User: The target is a stress-response A/B barrel domain-containing protein from the Bacteroidota/Chlorobiota group.

Target sequence: MLKHIVMFKLKEDYQGKDKSSLAKEIKEALEKLPSLIPQIKHYEVGINQLDDPRAYDIVLVSAFENKDELEIYRNHSAHKKTLEFILERALDAKVVDYFI

Starting nanobody, numbered sequentially: EVQLQASGGGLVQAGGSLRLSCAASGRTSGIFATAWFRQAPGKEREFVTAIIRIGGDTSYTDSVKGRFTISRDNAKNTVYLEMNSLKPEDTAVYYCATSTVEIGSGPDRESEYDYWGQGTQVTVSS

A model of the two together, with the target as the first chain:
């Protein structure tokens, strides 16, 4: 199993929506992907709840069978649309990928 | 679709400087990363540098660290490569390339990049 964990830092506002609203929109968009992309073995989206100057705003915790299945996910049209949506609203992203 | 136009190449003496530009057009909102690769005559194409669009994280091949700087102007959808202290070994065609998915195997792998510009020639005379 390959764990794919991504944290995003979001803009303070975008098109009149505040950061809390942006996080909810991104969570909803991401949560549609498991029904569309069979390679996803685990998929959890969390919104940061604690006040810390080091904190990012939203996390994806996901799992795939292997690197090839992650690559299929990355290139899936639904994922590409969701990534574009996130990139319009995000300031930064960090990733950790590891095998279990 | 993304179209890339690389420009700014030319002839320069060793120790000189050039600035390359990679202008993106089309569906640029999906761009995740932009990289420069180069190909010298008779050699395989090699990675030079990359920049991640959000956050601005950069990567450089060792031979250009401290001499080359990649940057991005988000308003113009343009990535720049400032090349200083140029050496004859830097002579190559320089290609820019973009990824529309997140980088998976490393920014130095050509397979990470979906769209490629036609390249611009850099010639460094001794």
């Amino acid at each position: 199993m390959l764990k794919h964990i991504v944290m995003f830092k979001l803009k303070e506002d975008y098109q009149g929506k505040d950061k809390s609203s942006l996080a909810k929109e991104i969570k909803e968009a991401l949560e549609k992907l498991p029904s569309l992309i069979p390679q996803i073995k685990h998929y959890e989206v969390g919104i940061n709840q604690l006040d810390d100057p080091r904190a990012y705003d939203i996390v994806l915790v996901s799992a795939f069978e292997n690197k090839d299945e992650l690559e299929i996910y990355r290139n899936h049209s639904a994922h590409k649309k969701t990534l574009e949506f996130i990139l319009e609203r995000a300031l930064d992203a960090k990733v950790v990928d590891y095998f279990i | 679709e993304v179209q890339l136009q690389a420009s700014g190449g030319g002839l320069v003496q060793a120790g000189g400087s050039l600035r390359l530009s990679c202008a993106a057009s089309g569906r640029t909102s999906g761009i995740f990363a932009t990289a420069w690769f180069r190909q010298a005559p008779g050699k395989e194409r090699e990675f030079v540098t990359a920049i991640i669009r959000i956050g601005g994280d950069t990567s450089y091949t060792d031979s250009v660290k401290g001499r080359f700087t990649i940057s991005r102007d988000n308003a113009k959808n343009t990535v720049y490569l400032e090349m200083n202290s140029l050496k004859p070994e830097d002579t190559a065609v320089y290609y820019c390339a973009t990824s529309t998915v997140e980088i998976g195997s490393g920014p130095d792998r050509e397979s990470e990049y979906d769209y490629w510009g036609q390249g611009t020639q850099v010639t460094v005379s001794s």

Expert: Every structure and binding outcome here is a computed prediction, with no measurement behind it.

User: What do the binder swaps G104->K and S105->G do in CDR3? G104 grazes target R74, and S105 hydrogen-bonds to target K67.

Expert: The pair is predicted to be very harmful, and no reliable pose emerges. Lysine may be repelled by R74, while glycine gives up the hydrogen bond, but the effects cannot be separated. The starting design remains the template.

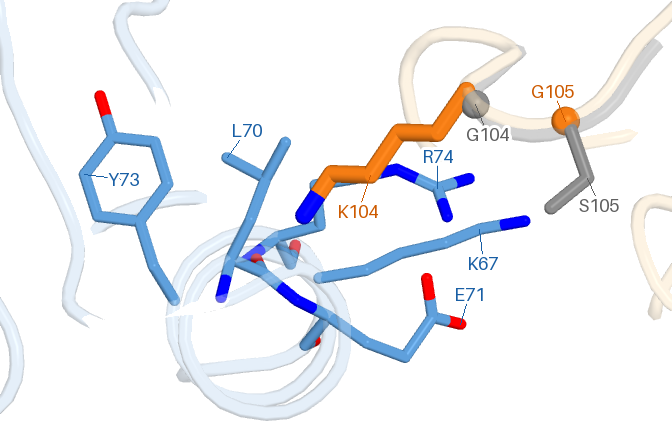
G104->K and S105->G overlaid on the earlier pose near K67, E71 and R74, with old side chains gray, new ones orange and target residues blue. Only one of the repeated predictions is pictured each time, with dashes for its possible hydrogen bonds; the discussion ignores those that don't recur across predictions.

User: What about S105->P alone, replacing that same partner of target K67?

Expert: It comes out behind in the prediction. Proline makes no lasting target contact, and binder E102 stops packing against target R74. Its rigid ring may bend the loop unfavorably.

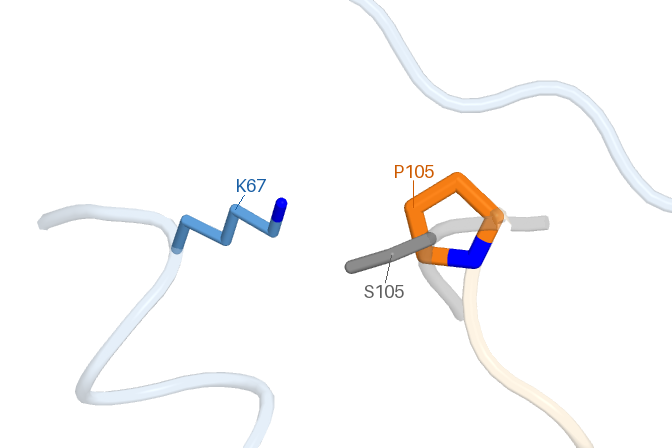
S105->P beside target K67.

User: And S105->R with G30->S in CDR1, where the glycine brushes target E84 and L87?

Expert: This variant is a better predicted binder and becomes the template. R105 forms a salt bridge with target D68, S30 just grazes E84, and binder E112 now lies near the like-charged target E71. Reaching an acidic helix residue with arginine plausibly helps, though neither swap is isolated.

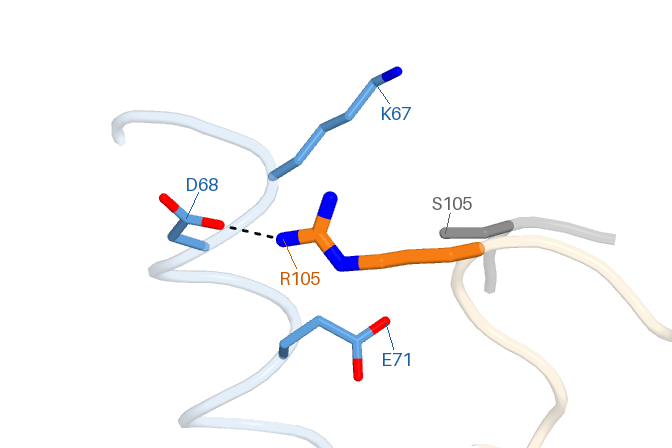
S105->R with target K67, D68 and E71.

User: Next are F32->H in CDR1 and I103->M in CDR3. F32 rests against target L87, and I103 lightly touches target R74.

Expert: The calculation strongly disfavors them and finds no convincing complex. Polar histidine probably suits a leucine surface less well than phenylalanine does, although methionine may share the blame.

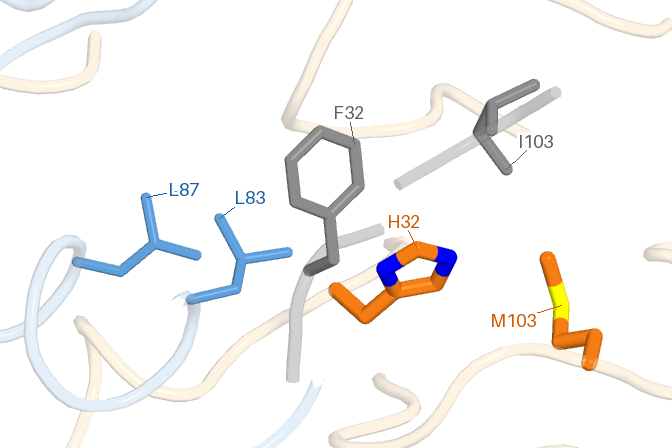
F32->H and I103->M, with target L83 and L87.

User: In CDR2, G55 makes a backbone-to-backbone hydrogen bond with target L91. How does G55->D fare?

Expert: It is far inferior by the score, with no dependable pose. That close approach to the target strand may need glycine's small size or flexibility, and aspartate would also bring negative charge near target D92.

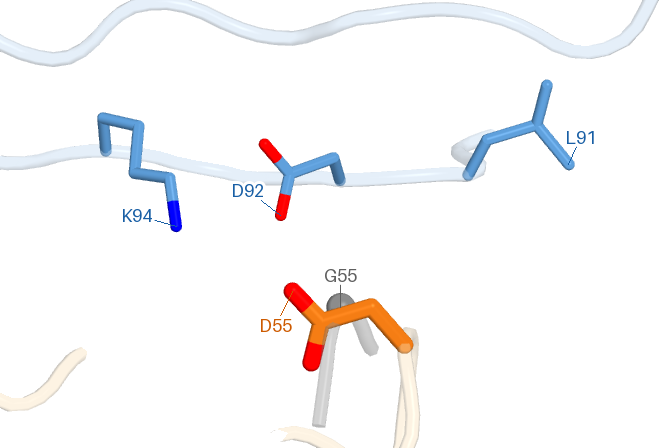
G55->D near target L91, D92 and K94.

User: Its neighbor I54 packs against target L87, A90, D92 and A93. What happens with I54->F?

Expert: The result is a much poorer predicted binder that has no settled placement. The aromatic ring is presumably too bulky for this spot between helix and strand.

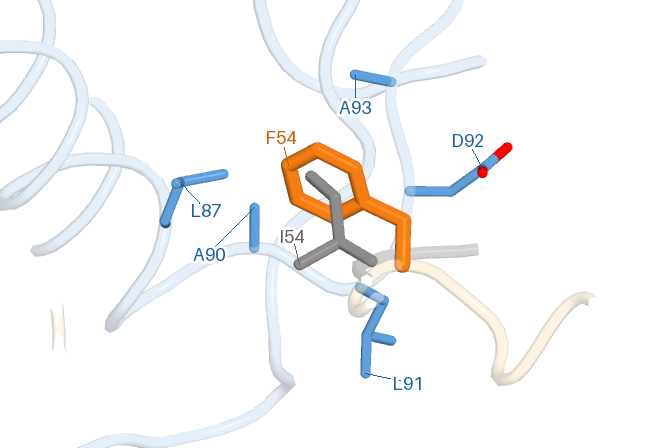
I54->F among target L87, A90, L91, D92 and A93.

User: Consider R27->Y in CDR1 with R53->K in CDR2. R27 forms a salt bridge with target E84, while R53 skims target L87.

Expert: Together they fall far behind in the prediction, leaving the pose uncertain. Losing the charge pair with E84 seems the likelier cause, since the other swap keeps its charge, but this variant cannot settle that.

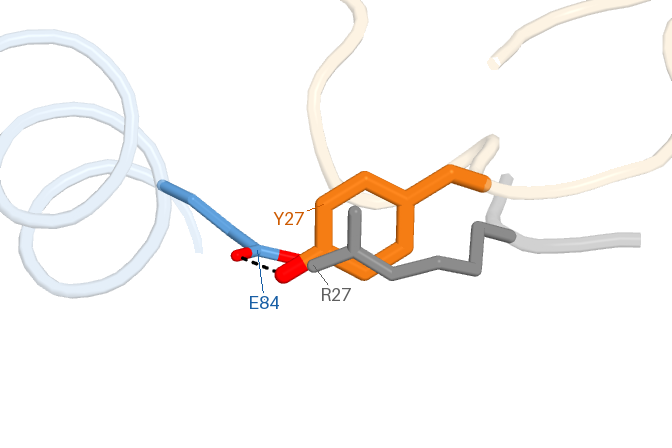
R27->Y beside target E84.

User: What of R105->G with E112->D in CDR3? R105 pairs with target D68, and E112 sits near target E71.

Expert: They are predicted to be harmless but bring no clear gain, so the template stays. G105 grazes target R74, D112 remains near E71, and binder S30 now packs on target E84. The D68 salt bridge therefore looks dispensable. Glycine being tolerated here also casts suspicion on G104->K in the first variant.

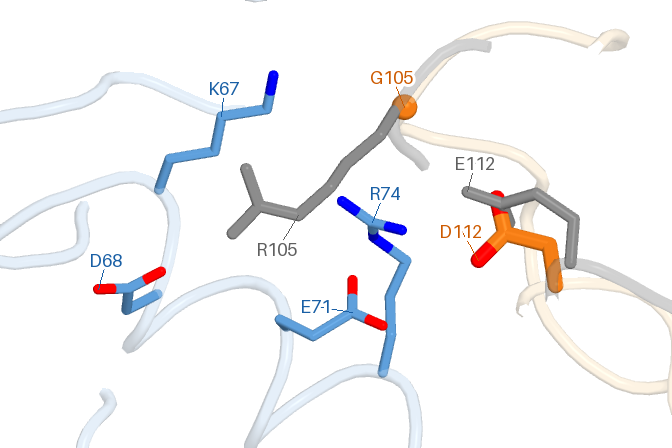
R105->G and E112->D with target K67, D68, E71 and R74.

User: Suppose R27->D alone replaces the salt-bridge partner of target E84.

Expert: That is heavily disfavored by the calculation, and no trustworthy pose remains. An attraction to E84 would turn into repulsion, which supports a need for positive charge here.

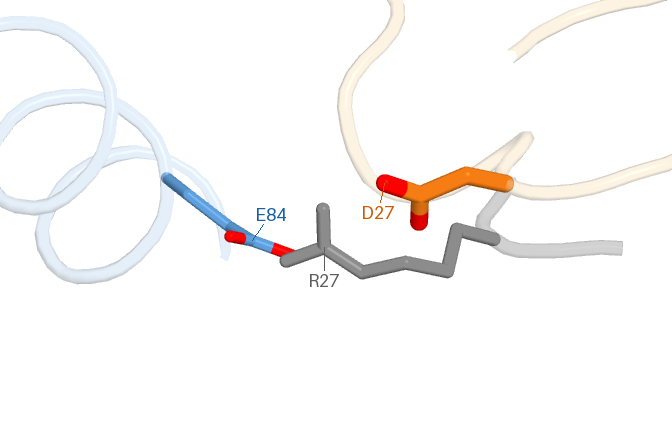
R27->D facing target E84.

User: How about I31->E in CDR1 with E102->L in CDR3? I31 brushes target L87, and E102 both packs and forms a salt bridge with target R74.

Expert: The variant is much inferior by the score and cannot be placed with confidence. Leucine cannot pair with arginine's charge, and glutamate brings a charge toward a hydrophobic residue. Either could be responsible.

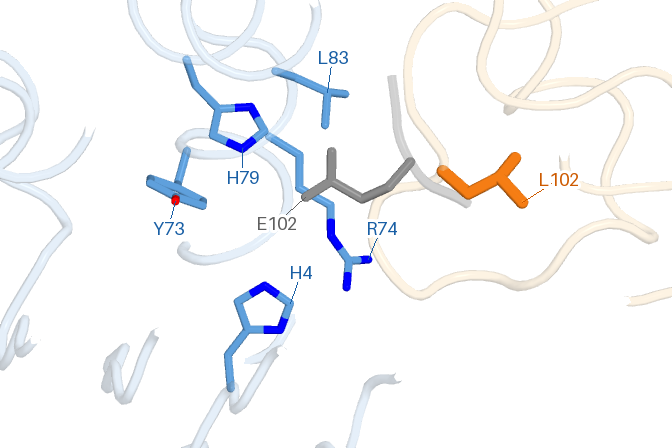
E102->L overlaid on the earlier pose near target Y73, R74, H79 and L83.

User: Back at I54, which lies against target L87, A90, D92 and A93, what does I54->L do?

Expert: The swap is predicted to be helpful and enters the template. Leucine keeps all those contacts and adds target L91. Elsewhere, binder S29, S30 and R53 gain packing against target E88, E84 and L87, respectively. Leucine is the same size as isoleucine but branches farther from the backbone, which may seat it better without phenylalanine's bulk.

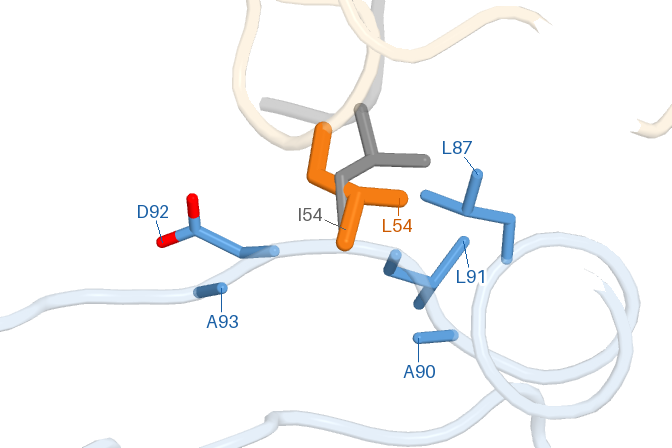
I54->L with target L87, A90, L91, D92 and A93.

User: What about G55->L with G104->W? The first glycine bonds to the backbone of target L91, and the second lies at the edge of target R74.

Expert: This gives a far poorer predicted binder with no credible pose. Both swaps add large side chains where there may be little room. That fits the earlier losses involving these glycines, without showing which matters more.

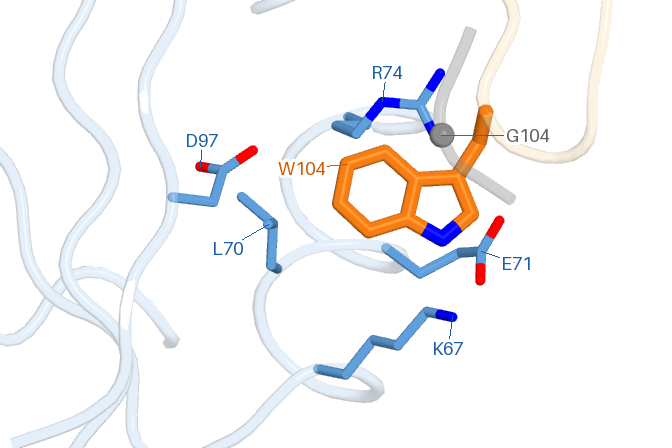
G104->W near target K67, L70, E71 and R74.

User: And R27->W with T100->I in CDR3? R27 pairs with target E84, and T100 has only slight contact with target L83.

Expert: The prediction puts them well behind, by a large margin, and the docking is unresolved. Tryptophan cannot supply the salt bridge, a likely problem shared by every replacement of R27 so far. The contribution of T100->I is unknown.

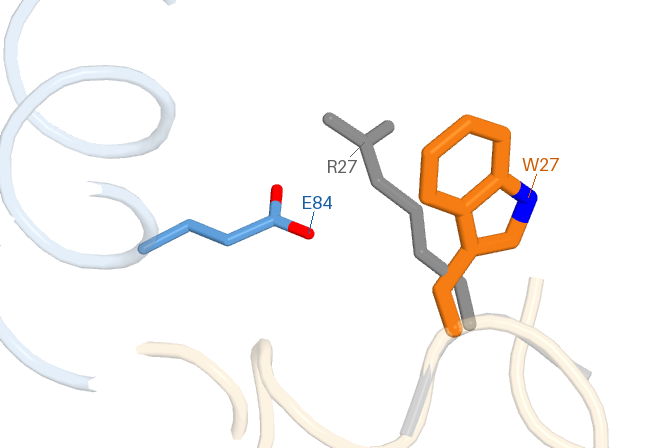
R27->W overlaid on the earlier pose beside target E84.

User: V101 in CDR3 packs against target K80. What comes of V101->T?

Expert: The calculation favors it, and it joins the template. T101 keeps the K80 packing and adds a hydrogen bond to the backbone of target R74, although binder L54 loses its packing on target A93. Threonine has nearly valine's shape, so its hydroxyl probably adds a polar anchor with little disturbance.

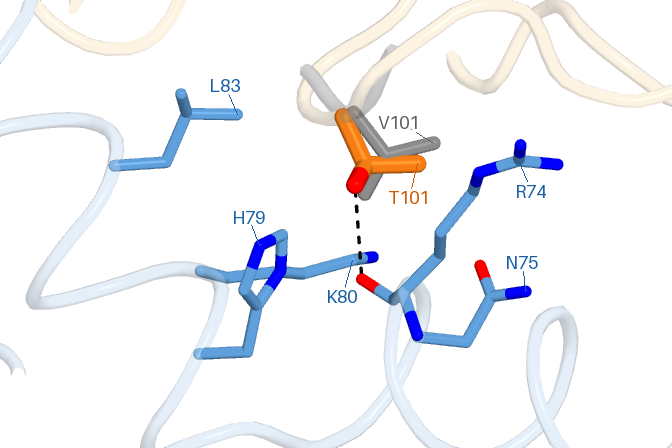
V101->T with target R74, N75, H79, K80 and L83.

User: Binder E112 still sits near target E71, both negative. How does E112->K do?

Expert: It is inferior by the score, so E112 stays. K112 does form a salt bridge with E71, and binder L54 regains target A93. However, binder T101 loses both its R74 hydrogen bond and its K80 packing, resting on target N75 instead. The new charge pair may shift CDR3 away from more valuable contacts.

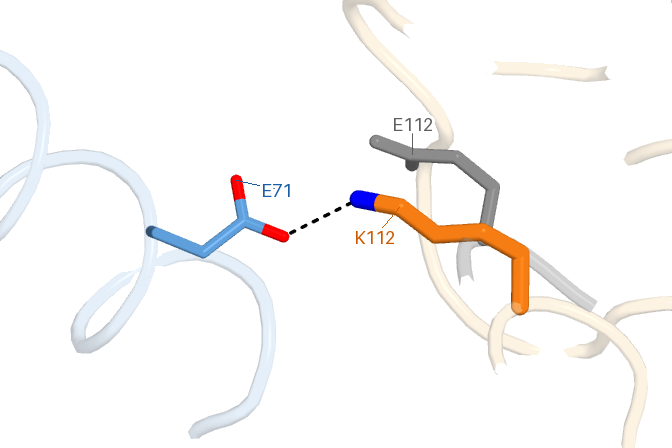
E112->K beside target E71.

User: Take G55->R with D57->S in CDR2. G55 bonds to target L91's backbone, while D57 forms a salt bridge with target K94 and lies near target D92.

Expert: These are predicted to be severely harmful, with no clear binding position. Arginine may crowd the backbone contact, and serine gives up the charge pair with K94. Neither effect is isolated.

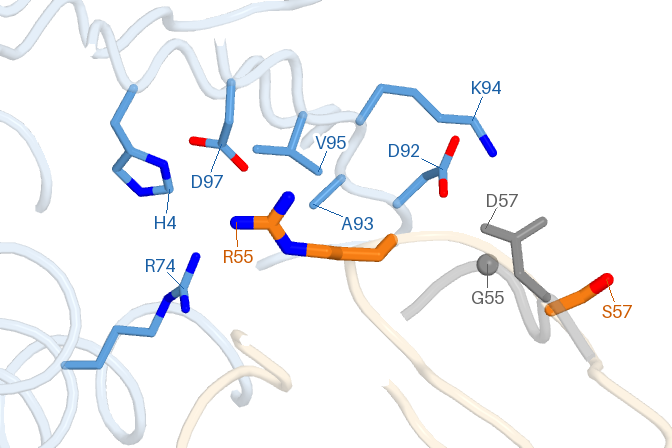
G55->R and D57->S overlaid on the earlier pose near target D92, A93 and K94.

User: What about L54->R, where the leucine contacts target L87, A90, L91 and D92?

Expert: It comes out far behind in the prediction, without a reliable pose. A long, charged side chain probably fits badly in this snug, largely hydrophobic patch.

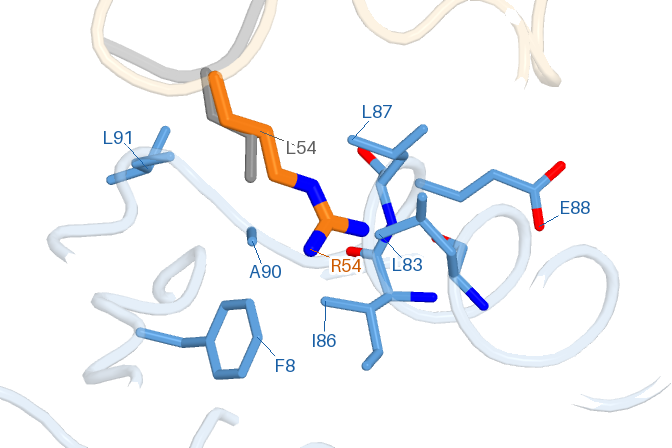
L54->R overlaid on the earlier pose near target L83, L87, A90 and L91.

User: And S30->A in CDR1, where the serine lightly touches target E84 and L87?

Expert: By the score it is about even, and the template keeps serine. A30 packs on E84 and binder L54 recovers target A93, with no clear net benefit. The serine hydroxyl appears unnecessary.

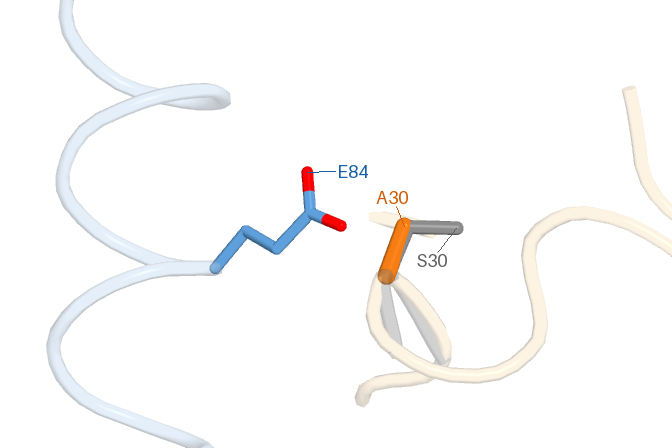
S30->A next to target E84.

User: Which design is best overall, and what does this target want?

Expert: The best carries G30->S, I54->L, V101->T and S105->R. It is a far better predicted binder than the start, with a confidently modelled interface.

Its sequence: EVQLQASGGGLVQAGGSLRLSCAASGRTSSIFATAWFRQAPGKEREFVTAIIRLGGDTSYTDSVKGRFTISRDNAKNTVYLEMNSLKPEDTAVYYCATSTTEIGRGPDRESEYDYWGQGTQVTVSS

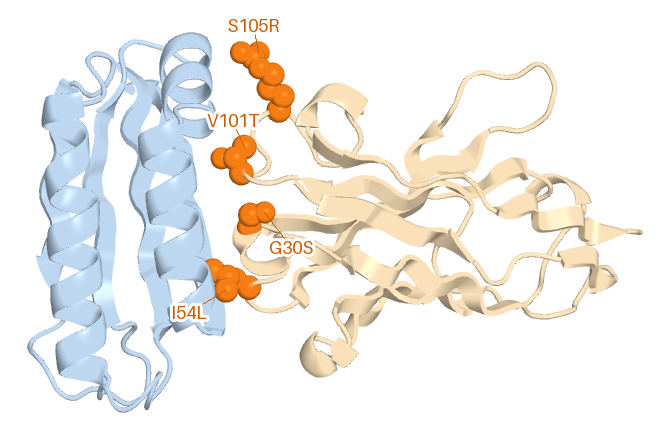
The whole final complex, with the target pale blue, the binder pale orange and side chains that differ from the start as orange spheres.

The predictions favor a medium-sized aliphatic residue at binder position 54, with leucine the best tried, against target L87, A90, L91 and D92. Next to it, they favor keeping G55 for the backbone bond to target L91. In CDR1, they favor arginine at 27 facing target E84, which binder S29 also hydrogen-bonds. In CDR3, they favor threonine at 101, bonding to target R74's backbone and packing on K80.

Binder F32 on target L83 and L87, D57 paired with target K94, E102 paired with target R74, and the small G104 also look worth keeping, though each was changed only alongside another swap. Binder position 30 accepts serine or alanine, and the salt bridge from R105 to target D68 appears optional.

The calculations argue against aromatic or charged residues at 54, replacing G55, removing the positive charge at 27, and proline at 105. They also disfavor lysine at 112, whose new salt bridge comes with the loss of T101's anchoring contacts.